Reshaping a minibinder against an Arthrobacter globin

We start with a 92-residue minibinder, whose three main helices sit against a globin from Arthrobacter.

The target: MDPAGTAADGAEVTTEADYSDTFYGQVGGHETFKKIIHVFYQGIAADPVLRAMYAEEDLGPAEHRMLMFIEQYWGGPRTYLEERGHPRLRMRHVPFAITPEARDRWLAAMRAGLDAVEISPLHEATLWDYLERAAASLVNAPSDPSQTLR

The starting binder: NSSSMNLREVVELALFILMMLIASGPVTVEFEGEDEPVNVQNMTDERYVEALQALVEQVAEVYGVEIDEEEYEEYLEEKTERLLDFAEEILQ

The two are predicted to dock like this:
Amino acid sequence: MDPAGTAADGAEVTTEADYSDTFYGQVGGHETFKKIIHVFYQGIAADPVLRAMYAEEDLGPAEHRMLMFIEQYWGGPRTYLEERGHPRLRMRHVPFAITPEARDRWLAAMRAGLDAVEISPLHEATLWDYLERAAASLVNAPSDPSQTLR
Amino acid sequence: NSSSMNLREVVELALFILMMLIASGPVTVEFEGEDEPVNVQNMTDERYVEALQALVEQVAEVYGVEIDEEEYEEYLEEKTERLLDFAEEILQ
């Protein structure tokens, strides 16, 4: 027969957090993002312009990293946190640029991913607007034309 | 609509973009004073911080957002920590 109390349990951190209050959980969690990202990478693999941007022969590792990133960003599971000091540095403009064509193809692949799942129109609009803003921020002329000609 | 952005949203979007580029793989960036492009998956911590700051400035320029130094530094510190943890995970 079993005593009522247990000696010690808190030895391990539970891995099953409740995500119902996060965007991640509200859109369907892991399975939703997994489908979005999988279809997105199928689109990348099928598009010669996008595919050429990846040196890897197998896109599986890239797909996995993107899935972990996107889940975590929207409130899903995290692996580890570590505090670090860092220097403060300031750089002048660093060109993170893609062509308008690459942006459009990237967004089309992501659109196909979003269309492969069923999430509310509000959640879908939130995701799409964010992705579109991100891609727009990367388009084009990294060297500011208004910068001096020097 | 949500066409206007505040500085917090600019920093968040810049962080999202950089983490997405790191996750996507073989993207290179050019730093002033460097002869060759640098692979975003193989940068020092200092380079990641520099890239995040540059992206914040780029996003702010695109969306017409003024950068308030005090607010920016406070929020940047928080996001830098997250960025460096993410980059370490990717590098293994």
């Amino acid at each position: 027969m079993d005593p009522a109390g247990t000696a010690a349990d808190g030895a391990e951190v539970t891995t099953e957090a409740d995500y119902s209050d996060t965007f991640y959980g509200q859109v369907g969690g892991h399975e939703t993002f997994k489908k979005i990202i999988h279809v997105f990478y199928q689109g990348i693999a099928a598009d010669p312009v996008l595919r050429a941007m990846y040196a890897e022969e197998d896109l599986g590792p890239a797909e996995h990293r993107m899935l972990m990133f996107i889940e975590q960003y929207w409130g899903g599971p995290r692996t580890y946190l570590e505090e670090r000091g860092h220097p403060r540095l300031r750089m002048r403009h660093v060109p993170f640029a893609i062509t308008p064509e690459a942006r459009d193809r990237w967004l089309a692949a992501m659109r196909a991913g979003l269309d492969a799942v069923e999430i509310s129109p509000l959640h879908e609009a939130t995701l799409w607007d964010y992705l579109e803003r991100a891609a727009a921020s990367l388009v084009n002329a990294p060297s500011d034309p208004s910068q001096t000609l020097r | 609509n949500s066409s206007s952005m505040n500085l917090r949203e600019v920093v968040e979007l810049a962080l999202f973009i950089l983490m997405m580029l790191i996750a996507s793989g073989p993207v290179t960036v050019e730093f002033e004073g460097e002869d060759e492009p640098v692979n975003v998956q193989n940068m020092t911590d200092e380079r990641y911080v520099e890239a995040l700051q540059a992206l914040v400035e780029q996003v702010a320029e695109v969306y017409g957002v003024e950068i308030d130094e005090e607010e920016y530094e406070e929020y940047l510190e928080e996001k830098t920590e997250r960025l460096l943890d993410f980059a370490e995970e990717i590098l293994q």

The first helix lays L13, F16, I17 and M20 against a largely hydrophobic surface that includes target F69, Y73, W106, Y130 and A134. Binder L21, V29 and L55 gather around target F96, while the third helix runs along the charged loop from target R78 to H86. All structures and binding effects here come from computation, not measurement. Each mutant is compared with the best design so far, the parent sequence, and every change is in the binder.

1. We begin with E50Q, at a second-helix glutamate with no lasting hold on the target. As a result of E50Q, predicted affinity holds. The glutamine rests against target L89, apparently to little benefit, and we keep E50.

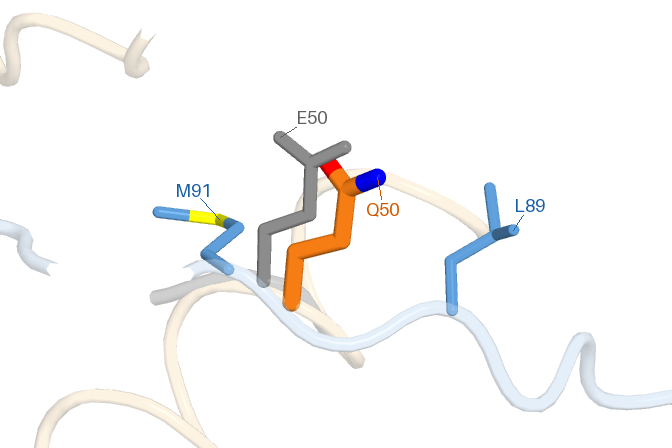
E50Q near target L89 and M91, with the old side chain gray, the new one orange and target residues blue. Here and below, any dashes link polar atoms that lie close in one sampled model; the text follows the consensus of the predictions, so the two can differ.

2. Next is A23H+E50F. A23 lies against target R65, with a backbone hydrogen bond, while E50 is free. Once both are in the sequence, affinity is expected to be lower. The complex cannot be placed reliably, so contacts offer no explanation, and we cannot blame either change alone.

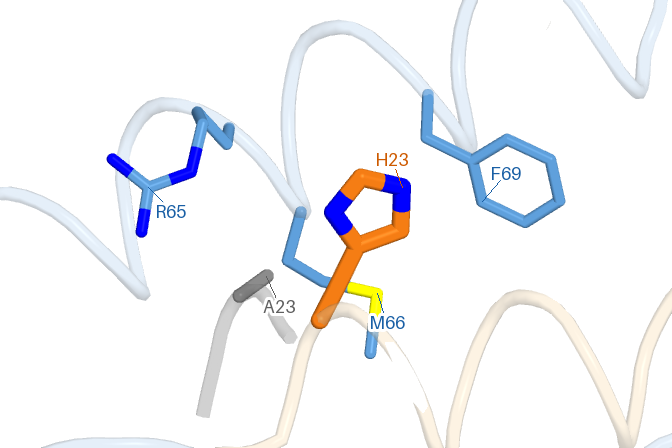
A23H with target R65, M66 and F69.

3. S24D replaces a serine at the end of the first helix that touches target Y54. The S24D variant is a keeper, predicted to bind better. Aspartate hydrogen-bonds to target Y41 and Y54 and reaches M66. A carboxylate is a good acceptor for tyrosine hydroxyls, which probably explains the gain. D24 joins the parent sequence.

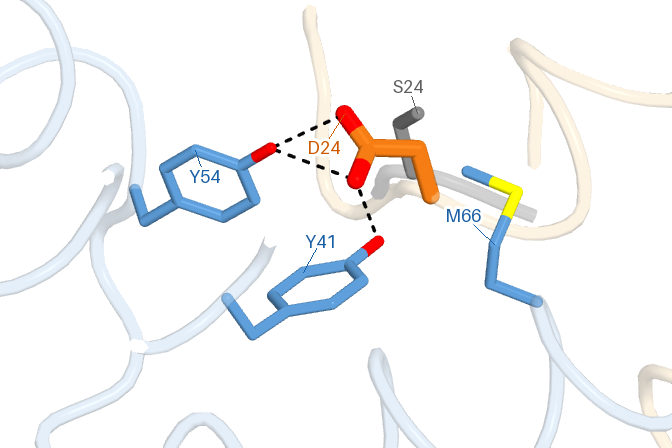
S24D with target Y41, Y54 and M66.

4. P26A alters a loop proline that leans on target E56. As a result, modelled affinity stays about level. Alanine meets target M53 and Y54 instead, so the loop seems able to trade one contact for another. P26 stays.

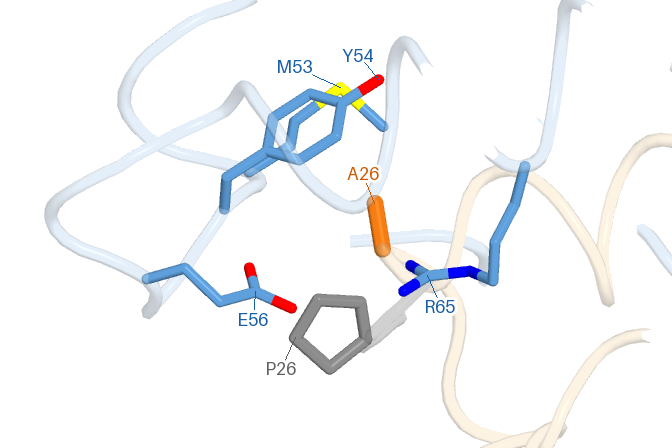
P26A with target M53, Y54, E56 and R65.

5. E32D shortens a loop residue that grazes target H93. Once it is in, predicted affinity is essentially unchanged. Aspartate touches target R92 and hydrogen-bonds to the H93 backbone, but added contacts need not mean added benefit. We keep E32.

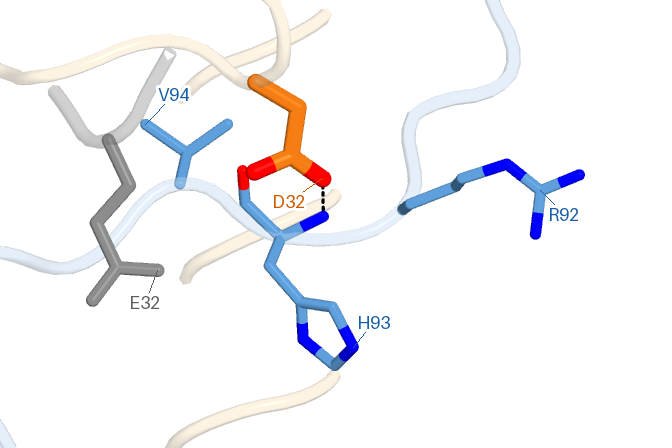
E32D with target R92, H93 and V94, the old binder laid onto the new pose.

6. L13I changes a leucine nestled against target Y130, R133 and A134. The L13I variant brings no predicted gain or loss. Isoleucine meets the same residues, suggesting some freedom in hydrophobic shape. The parent sequence stands.

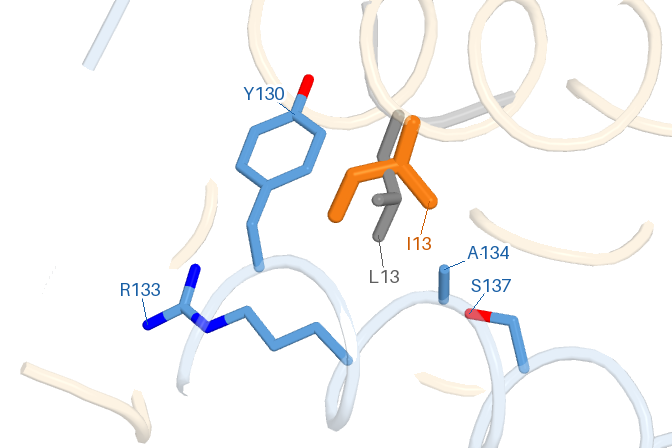
L13I with target Y130, R133, A134 and S137.

7. L13M+E77Q revisits that leucine and neutralizes a glutamate that brushes target H86. As a result, computed affinity holds. Methionine covers the same patch, adding a backbone hydrogen bond to target Y130, and Q77 still only skims H86. The patch again seems accommodating, and neither change is kept.

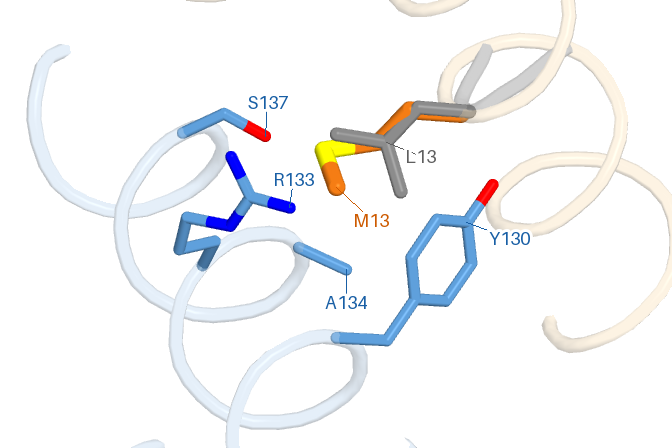
L13M with target Y130, R133, A134 and S137.

8. L76F enlarges a third-helix residue with no regular partner on the target. Once it is in, affinity is expected to be much the same. Phenylalanine finds no partner either, so the added bulk presumably goes unused. L76 stays.

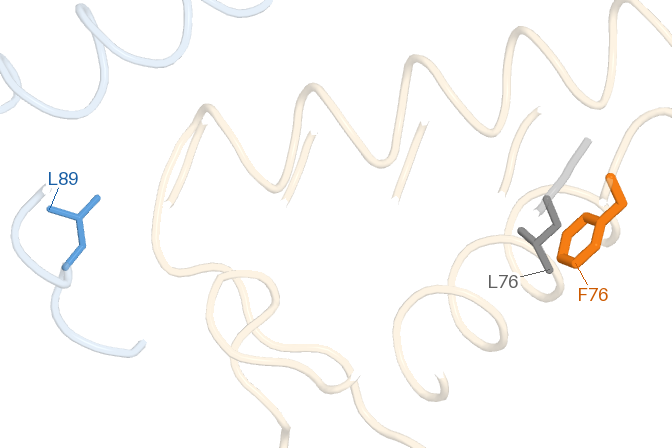
L76F near target L89.

9. V29A trims a loop valine that touches target F96. The V29A variant is a predicted draw. Alanine still reaches F96, so the extra methyl groups look dispensable, though we keep the valine.

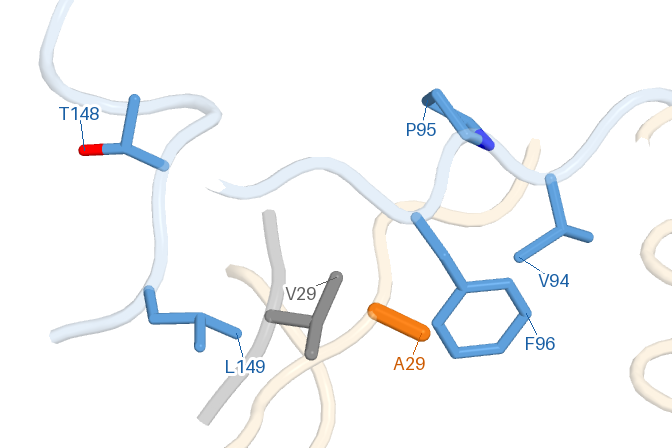
V29A with target V94, P95, F96, T148 and L149.

10. Now take A23M+E30G. A23 sits against target R65 and F69, and E30 has no settled contact. As a result of the pair, predicted affinity falls sharply. The binder shifts, and M23 touches the same residues but loses the backbone hydrogen bond to R65, while G30 grazes target V94. Crowding at 23 would fit the histidine mutant too, but glycine may also loosen the loop. We discard both.

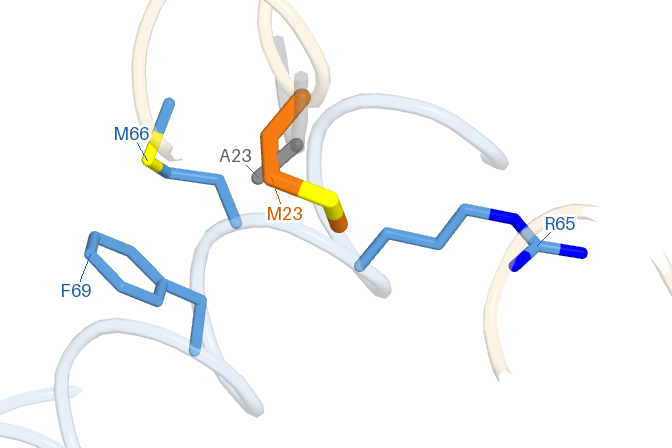
A23M with target R65, M66 and F69.

11. E61R reverses the charge of a second-helix residue that makes no consistent contact. Once it is in, modelled affinity is about unchanged. Arginine only brushes target H93 and A141, probably too lightly to matter. E61 stays.

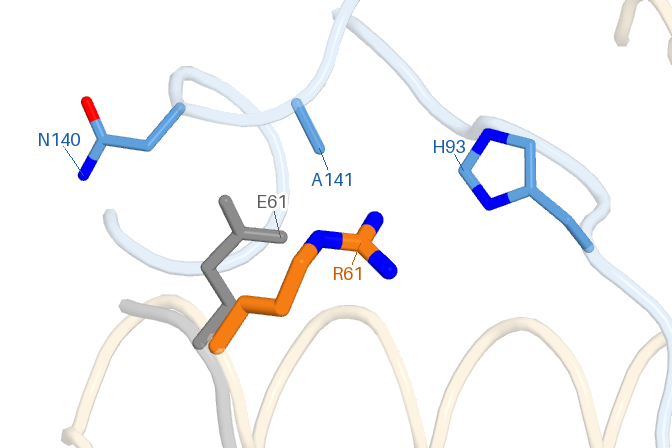
E61R with target H93, N140 and A141.

12. D24N changes the aspartate that bonds to target Y41 and Y54 and touches M66. The D24N variant is one to drop, predicted to bind worse. Asparagine keeps hydrogen bonds to both tyrosines but loses M66. Since the side chains are nearly the same size, the charged acceptor is likely what makes aspartate better.

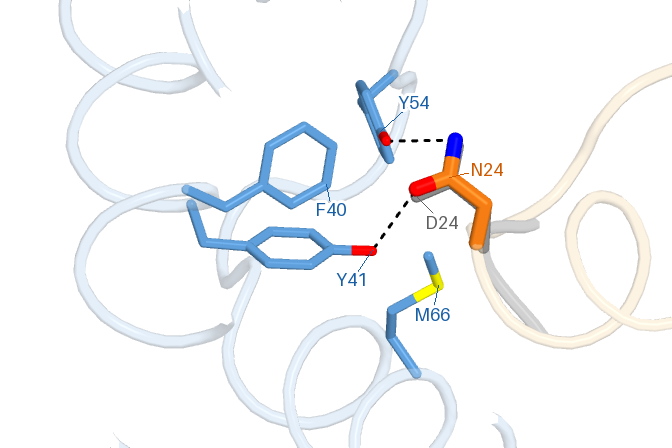
D24N with target F40, Y41, Y54 and M66.

13. In T28N+E89Q, the loop threonine has no target partner, while E89 hydrogen-bonds to target T79. As a result of these changes, predicted affinity increases. N28 remains unengaged, and Q89 bonds to target Q72 instead. That switch might help, as might an effect on the binder's loop, but we cannot separate them. Both enter the parent sequence.

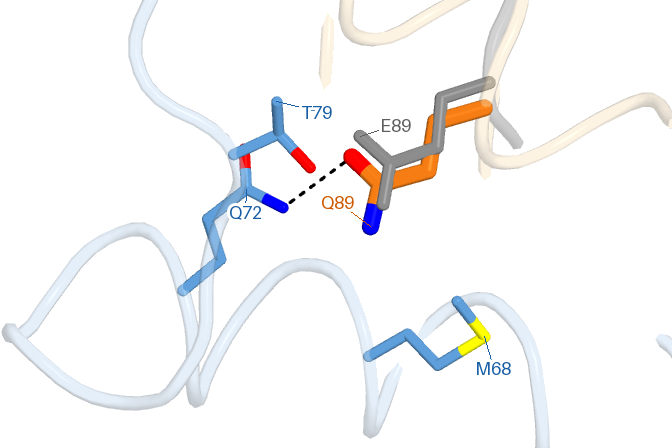
E89Q with target M68, Q72 and T79.

14. Next comes Q58R+Q89E. Q58 bonds to the backbone of target F96 and S137 and touches F96 and A141, while Q89 bonds to target Q72. Once both are in, affinity is expected to be lower. R58 bonds to the backbone of target S137 and V139 but leaves F96, and E89 moves against target Y80. The salt bridge from binder D45 to target R84 also disappears. Any of these could contribute, and we keep neither change.

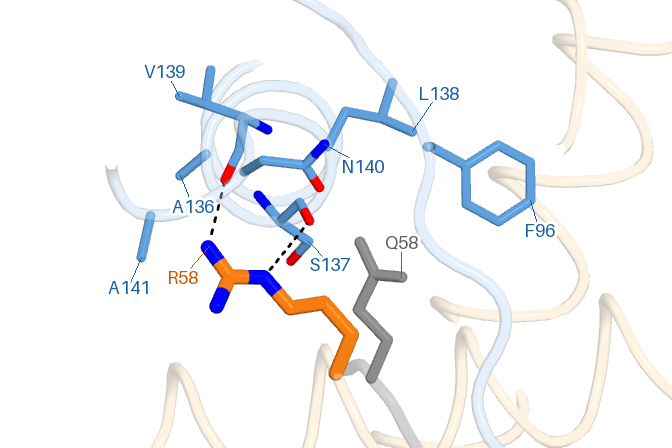
Q58R with target F96 and the stretch from A136 to A141.

15. E50T shortens a glutamate that now rests against target L89 and R92. The E50T variant shows no real gain or loss in predicted binding. Threonine just skims L89, so, as with glutamine, little seems to depend on this contact. E50 stays.

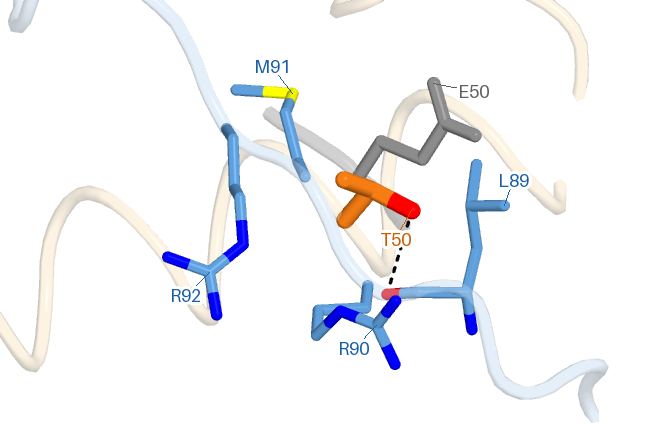
E50T with target L89, R90, M91 and R92.

16. L55S puts a small polar residue in place of a second-helix leucine pressed against target F96. As a result, computed affinity drops steeply. Serine loses touch with the target. This probably strips hydrophobic cover from the ring, and may weaken the binder's own core. We keep L55.

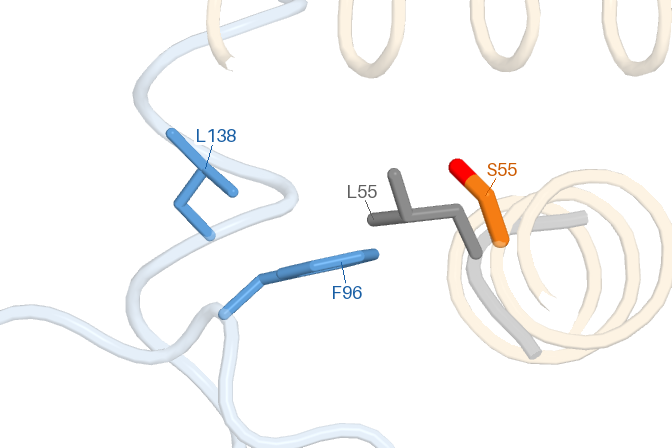
L55S with target F96 and L138.

17. G64S+Q89E changes a loop glycine with no target contact and the glutamine bonded to target Q72. Once both are in, predicted affinity is roughly unchanged. S64 stays unengaged, and E89 returns to target T79. Unless serine compensates, either residue serves at 89, which casts suspicion on Q58R in the earlier pair. Neither change is kept.

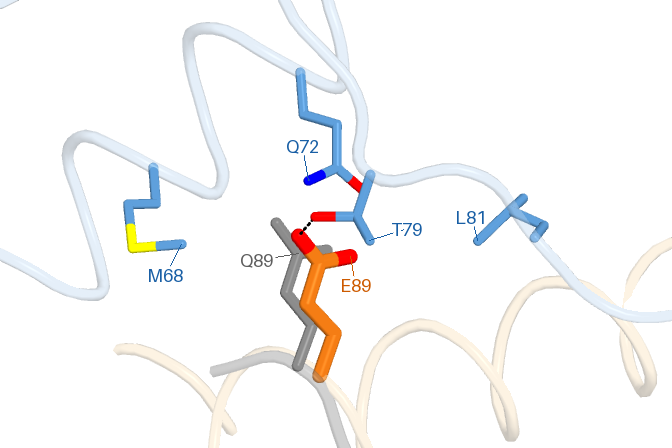
Q89E with target M68, Q72, T79 and L81.

18. D85E lengthens a third-helix aspartate that touches target L81. The D85E variant is a keeper, with better predicted binding. Glutamate forms a salt bridge with target R78, lies against Y80 and L81, and bonds to the L81 backbone. The charge is the same, so the extra reach is the likely cause. E85 is carried forward.

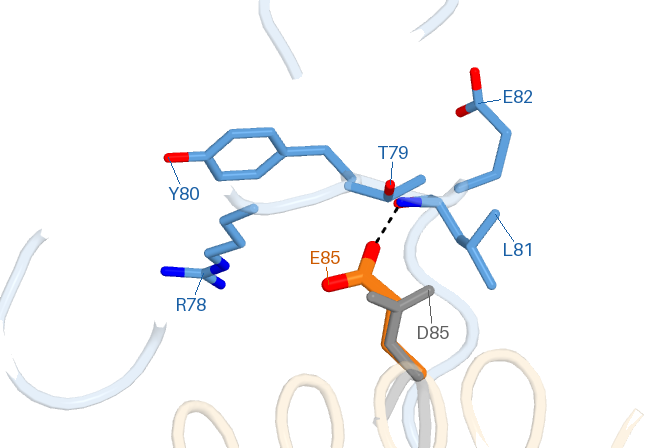
D85E with target R78, T79, Y80, L81 and E82.

The best design overall carries S24D+T28N+D85E+E89Q. It is predicted to bind far better than the start, with a confidently modelled interface.

Its sequence: NSSSMNLREVVELALFILMMLIADGPVNVEFEGEDEPVNVQNMTDERYVEALQALVEQVAEVYGVEIDEEEYEEYLEEKTERLLEFAEQILQ

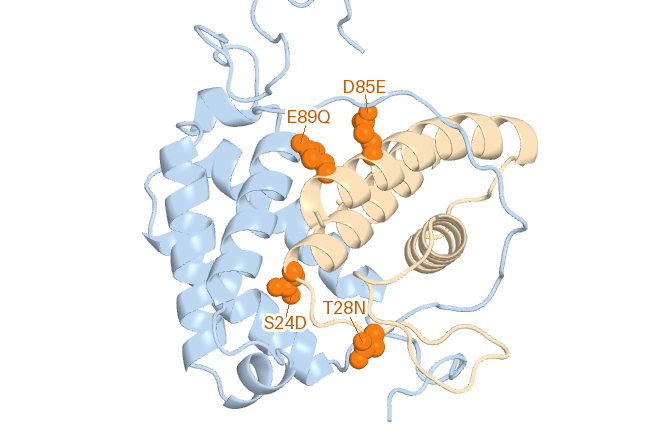
The final complex, with the target pale blue, the binder pale orange and side chains that differ from the start as orange spheres.

So what does this target want? The predictions favor a hydrophobic first helix, with binder L13, F16, I17 and M20 covering the surface around target F69, Y130 and A134. Of these, only 13 was varied, and it accepts isoleucine or methionine. They also favor leucine at binder 55 against target F96, and two well-placed acids: aspartate at 24 for target Y41 and Y54, and glutamate at 85 to reach target R78.

N28 and Q89 come as a pair, with the credit unresolved. Binder positions 26, 29, 32, 50, 61 and 76 look tolerant of the single changes tried. The predictions argue against serine at 55 and against neutralizing D24. More tentatively, since the evidence comes from paired changes, they favor a small residue at 23, beside target R65, and glutamine over arginine at 58.